The target is a histidine phosphatase family protein from Erysipelotrichaceae.

Target sequence: MITFYIVRHGETLFNQKHLMQGWCDSPLTNQAIENARALGKRLQNIKFEGVYTSSSERAWRSAKYIMEDRHPNDVQLCDELKEINFGIMEGENEFVGRIAKQQHHREYGWVDEGGENMDMIRARVYRILKEIAEKHQNGNVLIVTHGVVMMSLLDDLKSGYMEAQGPGFHINNLAIMKISYEAEQFKIIKVNG

Starting minibinder: MKFRRKNPLGPGKNVYEIFQDENGEVRAKLIEDNSSDPAEALRAKAKAKRIAAILAQLVKEQE

Modelled complex:
Amino acid sequence: MITFYIVRHGETLFNQKHLMQGWCDSPLTNQAIENARALGKRLQNIKFEGVYTSSSERAWRSAKYIMEDRHPNDVQLCDELKEINFGIMEGENEFVGRIAKQQHHREYGWVDEGGENMDMIRARVYRILKEIAEKHQNGNVLIVTHGVVMMSLLDDLKSGYMEAQGPGFHINNLAIMKISYEAEQFKIIKVNG
Amino acid sequence: MKFRRKNPLGPGKNVYEIFQDENGEVRAKLIEDNSSDPAEALRAKAKAKRIAAILAQLVKEQE
Repeated sequence: MITFYIVRHGETLFNQKHLMQGWCDSPLTNQAIENARALGKRLQNIKFEGVYTSSSERAWRSAKYIMEDRHPNDVQLCDELKEINFGIMEGENEFVGRIAKQQHHREYGWVDEGGENMDMIRARVYRILKEIAEKHQNGNVLIVTHGVVMMSLLDDLKSGYMEAQGPGFHINNLAIMKISYEAEQFKIIKVNG
Repeated sequence: MKFRRKNPLGPGKNVYEIFQDENGEVRAKLIEDNSSDPAEALRAKAKAKRIAAILAQLVKEQE
């Protein structure tokens, strides 16, 4: 059994200004760096068999600070862990983008804008998580990725959970979602742990 | 705070590198031209310039 500790990257400048940030990127805030270090201390007694991140700088830098007292240079970058691509909406205000596009916050489709939809990101994320789980077989793995990625897994693996939380549900920066992989099945262990 | 980021922008997937140079100035440089027509190239360039300008302002606000 593999236990994935799946973490949303720390707060960025675009997060502070509520700008759409998929494949575009912005720096971590100074507070996010300190919060990543604090998370690293909270996780210090967990042995990780590996550390895998989105190739976006905000994600691998978050992982570097989380692991700075251990093995910060052993972080492995995975393009498959990148955020949803918003296409031409990258950099636009999140509220405007949401109103223009959404009947339901759970279903994102940015293909007409040159980006991705939820099915596309879920497929690439499951593929890489399965590959990682099969490589390590047992133990804990740290994953640093993005909010829409984590919501896509949550919606698929725990149907109805986000609806029960209400329309304001989101995954906070540096929040942890725990997922097990065993017998070729993914299961949510804990949300926001 | 120095950063360097690849940003695939627009339908043609032109890739701009957006980075803070040694003087702290935020710049955008086209590193992959995947445009199929001039209108796609123009949209990608305009978006890259806009993102770079937003980042330049946000970096300055953190000082």

Every structure and outcome here comes from computation, and none has been measured.

What happens if the starting binder, our first baseline, takes N7D and L55M? Its strand residue Asn7 touches target Cys24 and hydrogen-bonds to the Asp25 backbone, while its helix residue Leu55 meets target Phe14 and Ser26.

Result: Predicted binding is weaker, and the baseline stays. No reliable pose emerges. The new aspartate might repel target Asp25, but either mutation could be responsible.

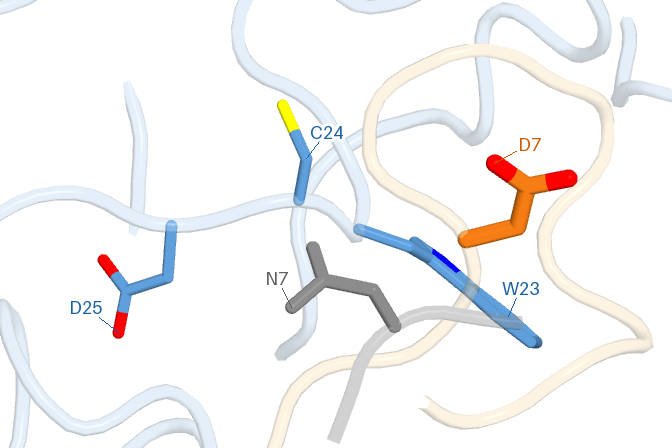
N7D overlaid on the earlier pose, with the old side chain gray, the new one orange, and target Trp23, Cys24 and Asp25 blue. Throughout, dashed lines are the polar contacts of just the one model drawn; only those that persist from model to model count as bonds in the text.

How about R50L and I54L? On the binder's helix, Arg50 forms a salt bridge with target Glu92, and Ile54 rests against target Phe14.

Result: The variant underperforms in silico and is dropped. It cannot be placed with confidence, perhaps because leucine offers no charge to pair with target Glu92.

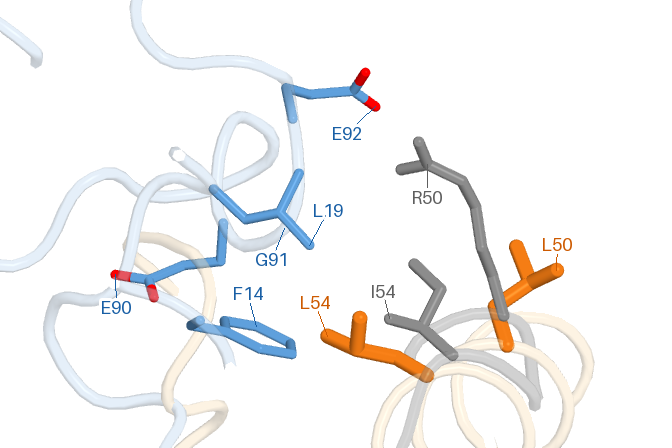
R50L and I54L overlaid on the earlier pose, near target Phe14, Leu19 and Glu92.

What do R5F and P11R do? Binder Arg5 touches target Pro27 and forms salt bridges with Asp25 and Glu57, while the binder's loop residue Pro11 has no steady contact.

Result: Predicted binding is far stronger, and this becomes the baseline. Phe5 lies against target Asp25, Ser26, Pro27 and Glu57. Arg11 reaches target Ile88 and Glu113 and hydrogen-bonds to the Asp112 backbone. Covering the target loop with a ring may be worth more than exposed salt bridges, though the two mutations are not tested separately.

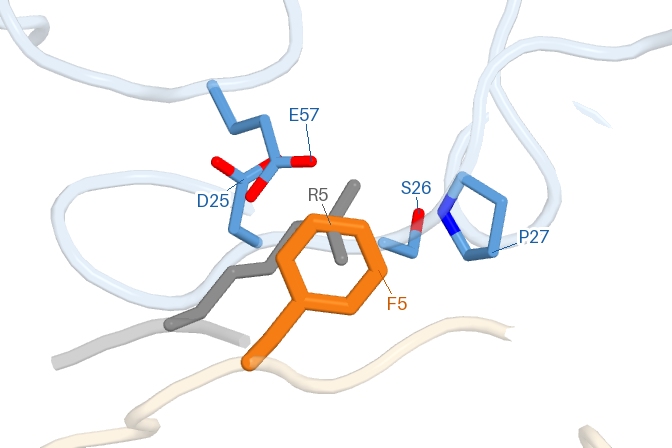
R5F beside target Asp25, Ser26, Pro27 and Glu57.

Where do P8M and V59Y lead? Binder Pro8 sits against target Trp23 and Cys24, and binder Val59 only grazes target Leu13.

Result: The pair is computed to be strongly unfavorable and is discarded. Met8 and Tyr59 merely brush the target, the binder shifts, and its Arg11 loses its contacts. Proline's rigid ring may help seat this stretch against target Trp23.

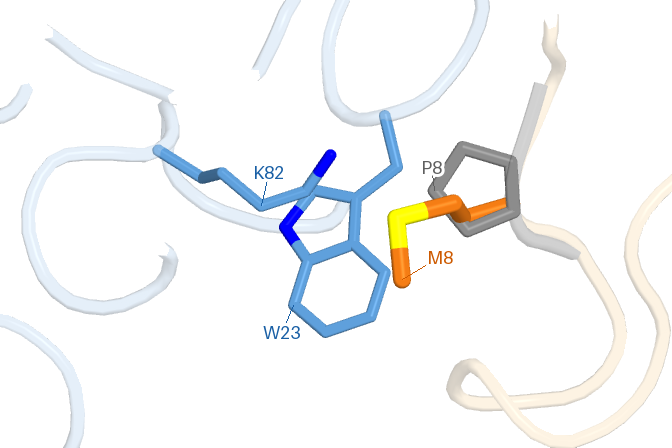
P8M near target Trp23 and Lys82, with the old binder overlaid on the new pose.

What would you expect from R11K and R50A? Binder Arg11 contacts target Ile88, Asp112 and Glu113, and binder Arg50 pairs with target Glu92.

Result: This variant is expected to reduce affinity sharply and is not kept. Its pose is uncertain. As with R50L, removing the charge that faces Glu92 is a plausible cause, though Lys11 may contribute.

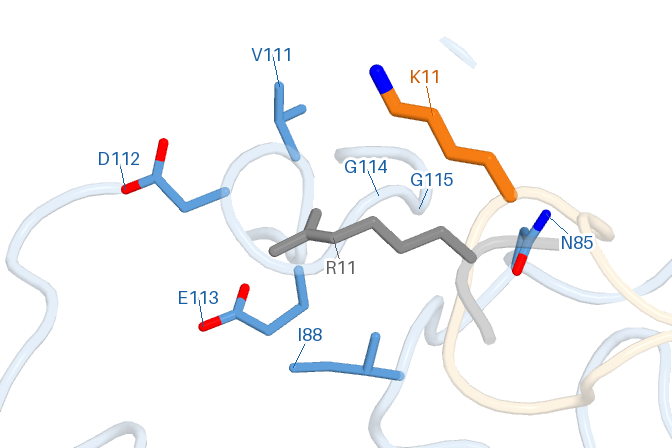
R11K overlaid on the earlier pose, near target Ile88, Asp112 and Glu113.

And E40N with L55P, both in the binder's helix? Glu40 skims target Ile88, while Leu55 now contacts target Leu13 and Phe14.

Result: Predicted binding is far weaker, with no dependable pose, and the baseline holds. Proline cannot donate a backbone hydrogen bond, so it probably distorts the helix where it meets the target.

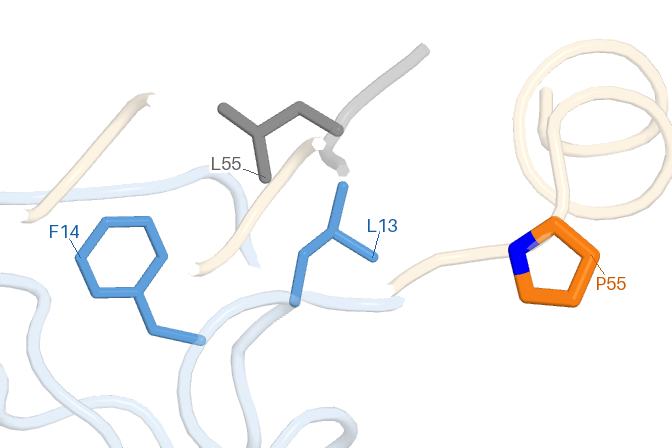
L55P overlaid on the earlier pose, beside target Leu13 and Phe14.

How do N7L and N34S fare? Binder Asn7 still touches target Cys24 and bonds to the Asp25 backbone, whereas binder Asn34, in a loop, has no lasting contact.

Result: The variant outperforms in silico and becomes the baseline. Leu7 gives up the hydrogen bond and nestles against target Phe14 and Cys24, and binder Phe5 also reaches Phe14. Ser34 makes no steady contact, so nonpolar packing at position 7 is the likelier explanation.

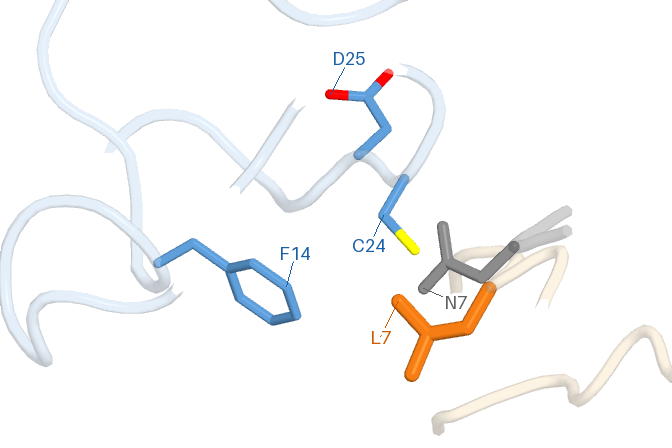
N7L with target Phe14, Cys24 and Asp25.

What follows from R11G and V15I? Binder Arg11 now rests only on target Ile88, and Val15, on the binder's second strand, has no regular target partner.

Result: Predicted binding is about the same, so the baseline stays. Gly11 just brushes target Gly87 and Ile88, and Ile15 finds no partner. The arginine seems dispensable in this background.

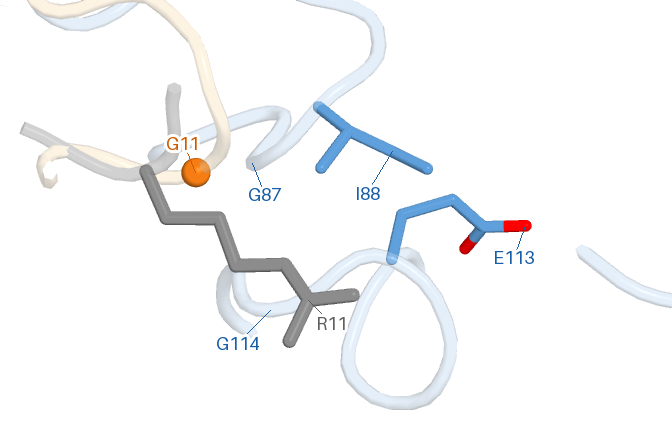
R11G near target Gly87, Ile88 and Glu113.

What about P8E and K47G? Binder Pro8 contacts target Trp23 and Cys24. Binder Lys47 hydrogen-bonds to the backbones of target Ile88 and Glu90, touches Gly91 and forms a salt bridge with Glu92.

Result: The combination is computed to be unfavorable and is set aside. Glu8 retains only Trp23, Gly47 has no steady contact, and the pose moves. Losing the lysine's hold on this acidic loop is a likely cause, although replacing the proline may also cost something.

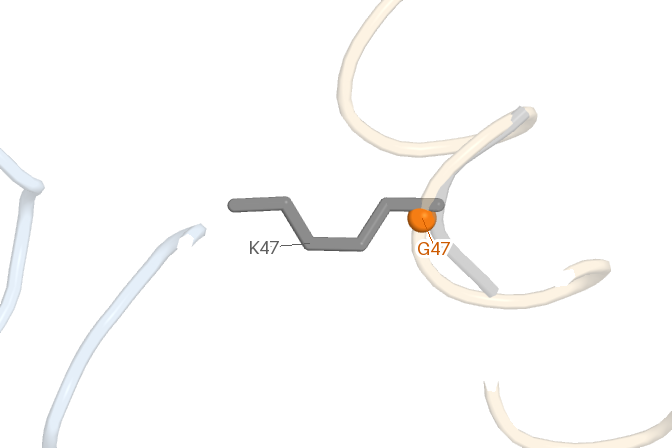
K47G, with the old binder overlaid on the new pose and no target residue near enough to draw.

How do A28L and L58I compare? Ala28, on the binder's third strand, has no stable contact, and binder Leu58 lies against target Leu13 and Lys17.

Result: Expected affinity hardly changes, and neither mutation is kept. Leu28 gains no contact, and Ile58 keeps both partners, suggesting that a similar nonpolar side chain serves equally well.

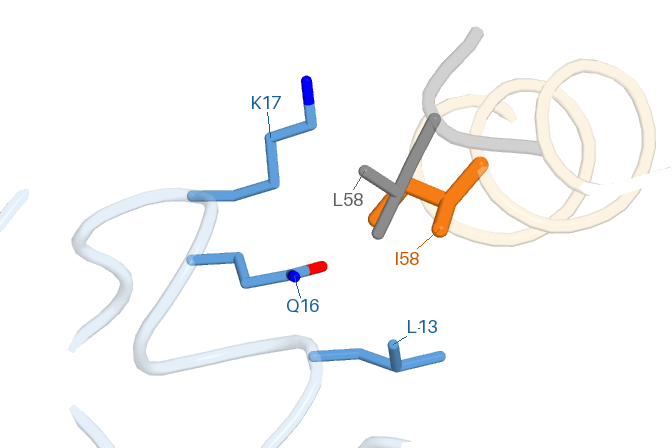
L58I beside target Leu13, Gln16 and Lys17.

What if the mutations are F3S and L58E? Binder Phe3 touches target Leu13 and Pro27, and binder Leu58 touches target Leu13 and Lys17.

Result: The variant underperforms in silico, leaving the baseline in place. Ser3 hydrogen-bonds to target Glu57. Glu58 keeps both neighbors and forms a salt bridge with target Lys17, while binder Glu61 loses its own. The new polar contacts apparently fail to repay the loss of hydrophobic surface.

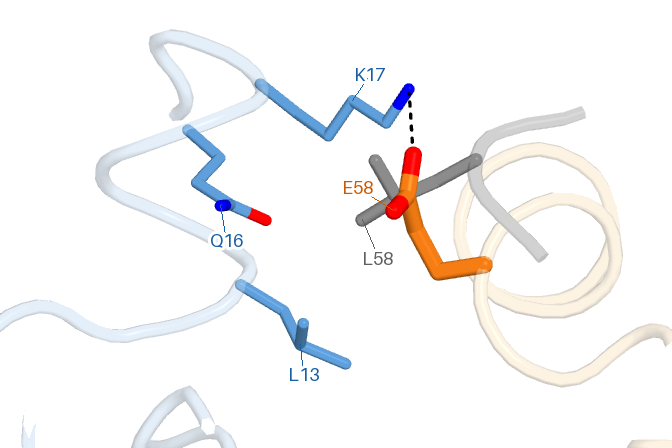
L58E beside target Leu13, Gln16 and Lys17.

What comes of pairing R11K with L55M? Binder Arg11 meets target Ile88, and binder Leu55 now only skirts target Leu13, Phe14 and Lys17.

Result: The pair is expected to reduce affinity and is dropped. Lys11 has no steady contact, Met55 reaches target Phe14 and Ser26, and binder Phe3 loses its partners as the pose shifts. Since position 11 tolerates glycine, methionine is the likelier cause, though it is never tested alone.

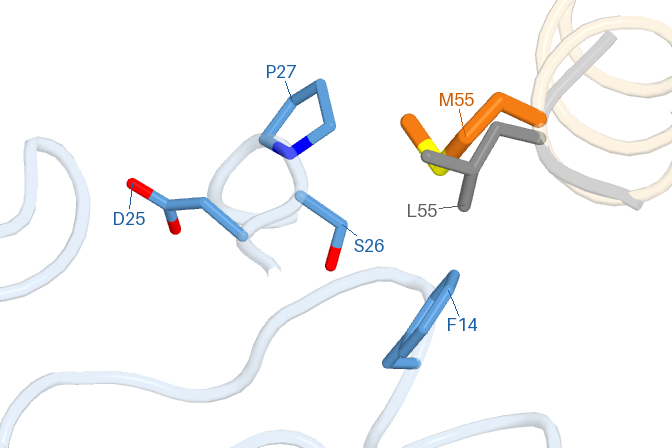
L55M near target Phe14 and Ser26, with the old binder overlaid on the new pose.

What is your guess for R11D and I54A? Binder Arg11 touches target Ile88, and binder Ile54 now leans on target Lys17.

Result: The variant roughly ties in silico and is not adopted. Asp11 makes no steady contact, while Ala54 still reaches Lys17. Neither of the old side chains appears essential in this pose.

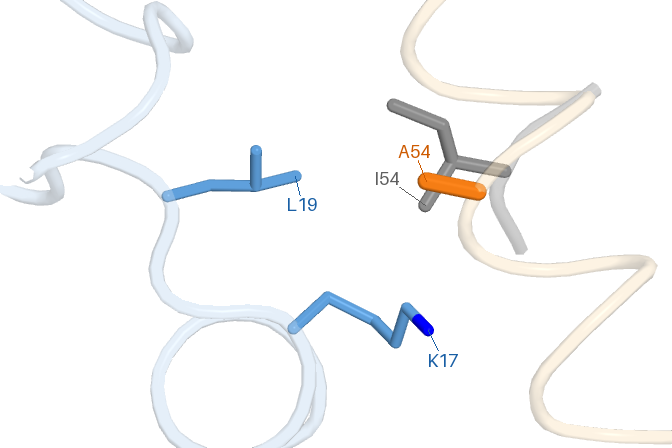
I54A with target Lys17 and Leu19.

How does the binder respond to L7F and L9Y? Its Leu7 contacts target Phe14 and Cys24, and its loop residue Leu9 lightly touches target Cys24 and Glu90.

Result: The mutations are computed to be favorable and join the baseline. In a shifted pose, Phe7 meets target Trp23, Cys24 and Glu90, Tyr9 lies on target Ile88, and the backbone of binder Gly10 hydrogen-bonds to target Asn85. The larger rings may span these two target loops better, but neither can be credited alone.

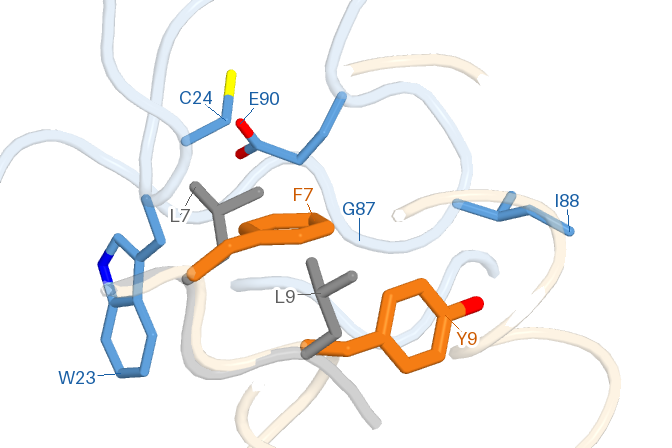
L7F and L9Y near target Trp23, Cys24, Ile88 and Glu90, with the old binder overlaid on the new pose.

What happens with R11G and I54R? Binder Arg11 now has only glancing contacts, including target Trp23 and Gly114, and binder Ile54 is back against target Phe14.

Result: Predicted binding is far weaker, and the baseline stands. Gly11 grazes target Gly114. Arg54 leaves Phe14 for target Leu19 and the Gly91 backbone, while binder Phe5 and Phe7 lose some packing. Given the earlier tolerance of R11G, a long, charged residue at position 54 probably disturbs the fit, although the background has changed.

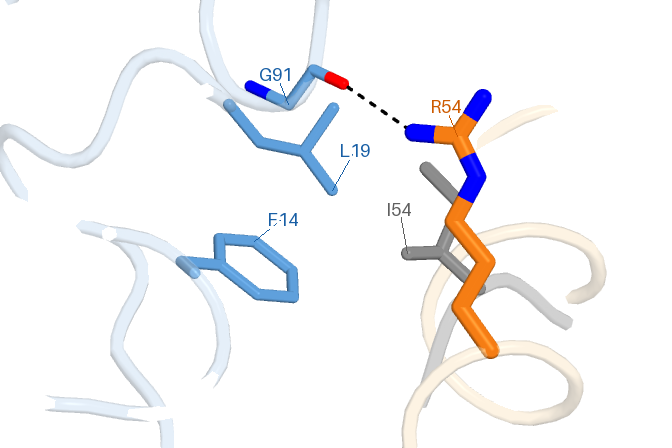
I54R among target Phe14, Leu19 and Gly91.

The best design carries R5F, N7F, L9Y, P11R and N34S. Its modelled interface is confident, and its predicted binding is far stronger than that of the start.

Final sequence: MKFRFKFPYGRGKNVYEIFQDENGEVRAKLIEDSSSDPAEALRAKAKAKRIAAILAQLVKEQE

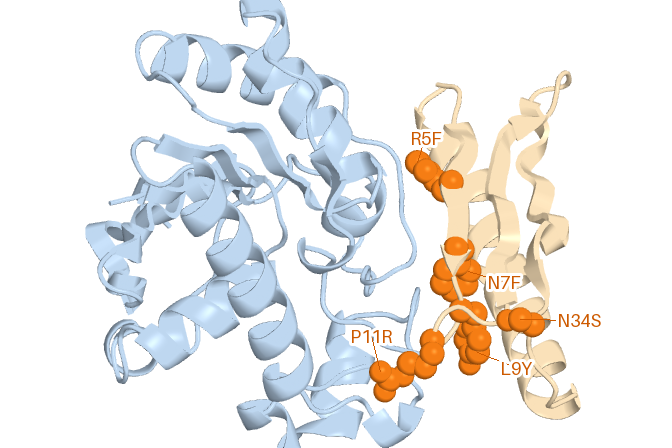
The final complex, with the target pale blue, the binder pale orange and the mutated side chains as orange spheres.

So what does this target want? The predictions favor aromatic residues along the binder's first strand and adjoining loop: Phe3 and Phe5 around target Pro27, Phe7 against target Trp23 and Cys24, and Tyr9 on target Ile88, with binder Pro8 retained. On the helix, they favor positive Lys47 and Arg50 facing target Glu92, followed by nonpolar Ile51, Ile54, Leu55 and Leu58 around target Phe14. Binder position 11 can be permissive, and alanine at 54 and isoleucine at 58 are tolerated where tried.

Because the mutations come in pairs, the warnings are inferences. The predictions argue against removing the binder's charges at 47 and 50, replacing Pro8, or making positions 3 and 58 polar together. They also discourage aspartate at 7, arginine at 54, and proline or methionine at 55.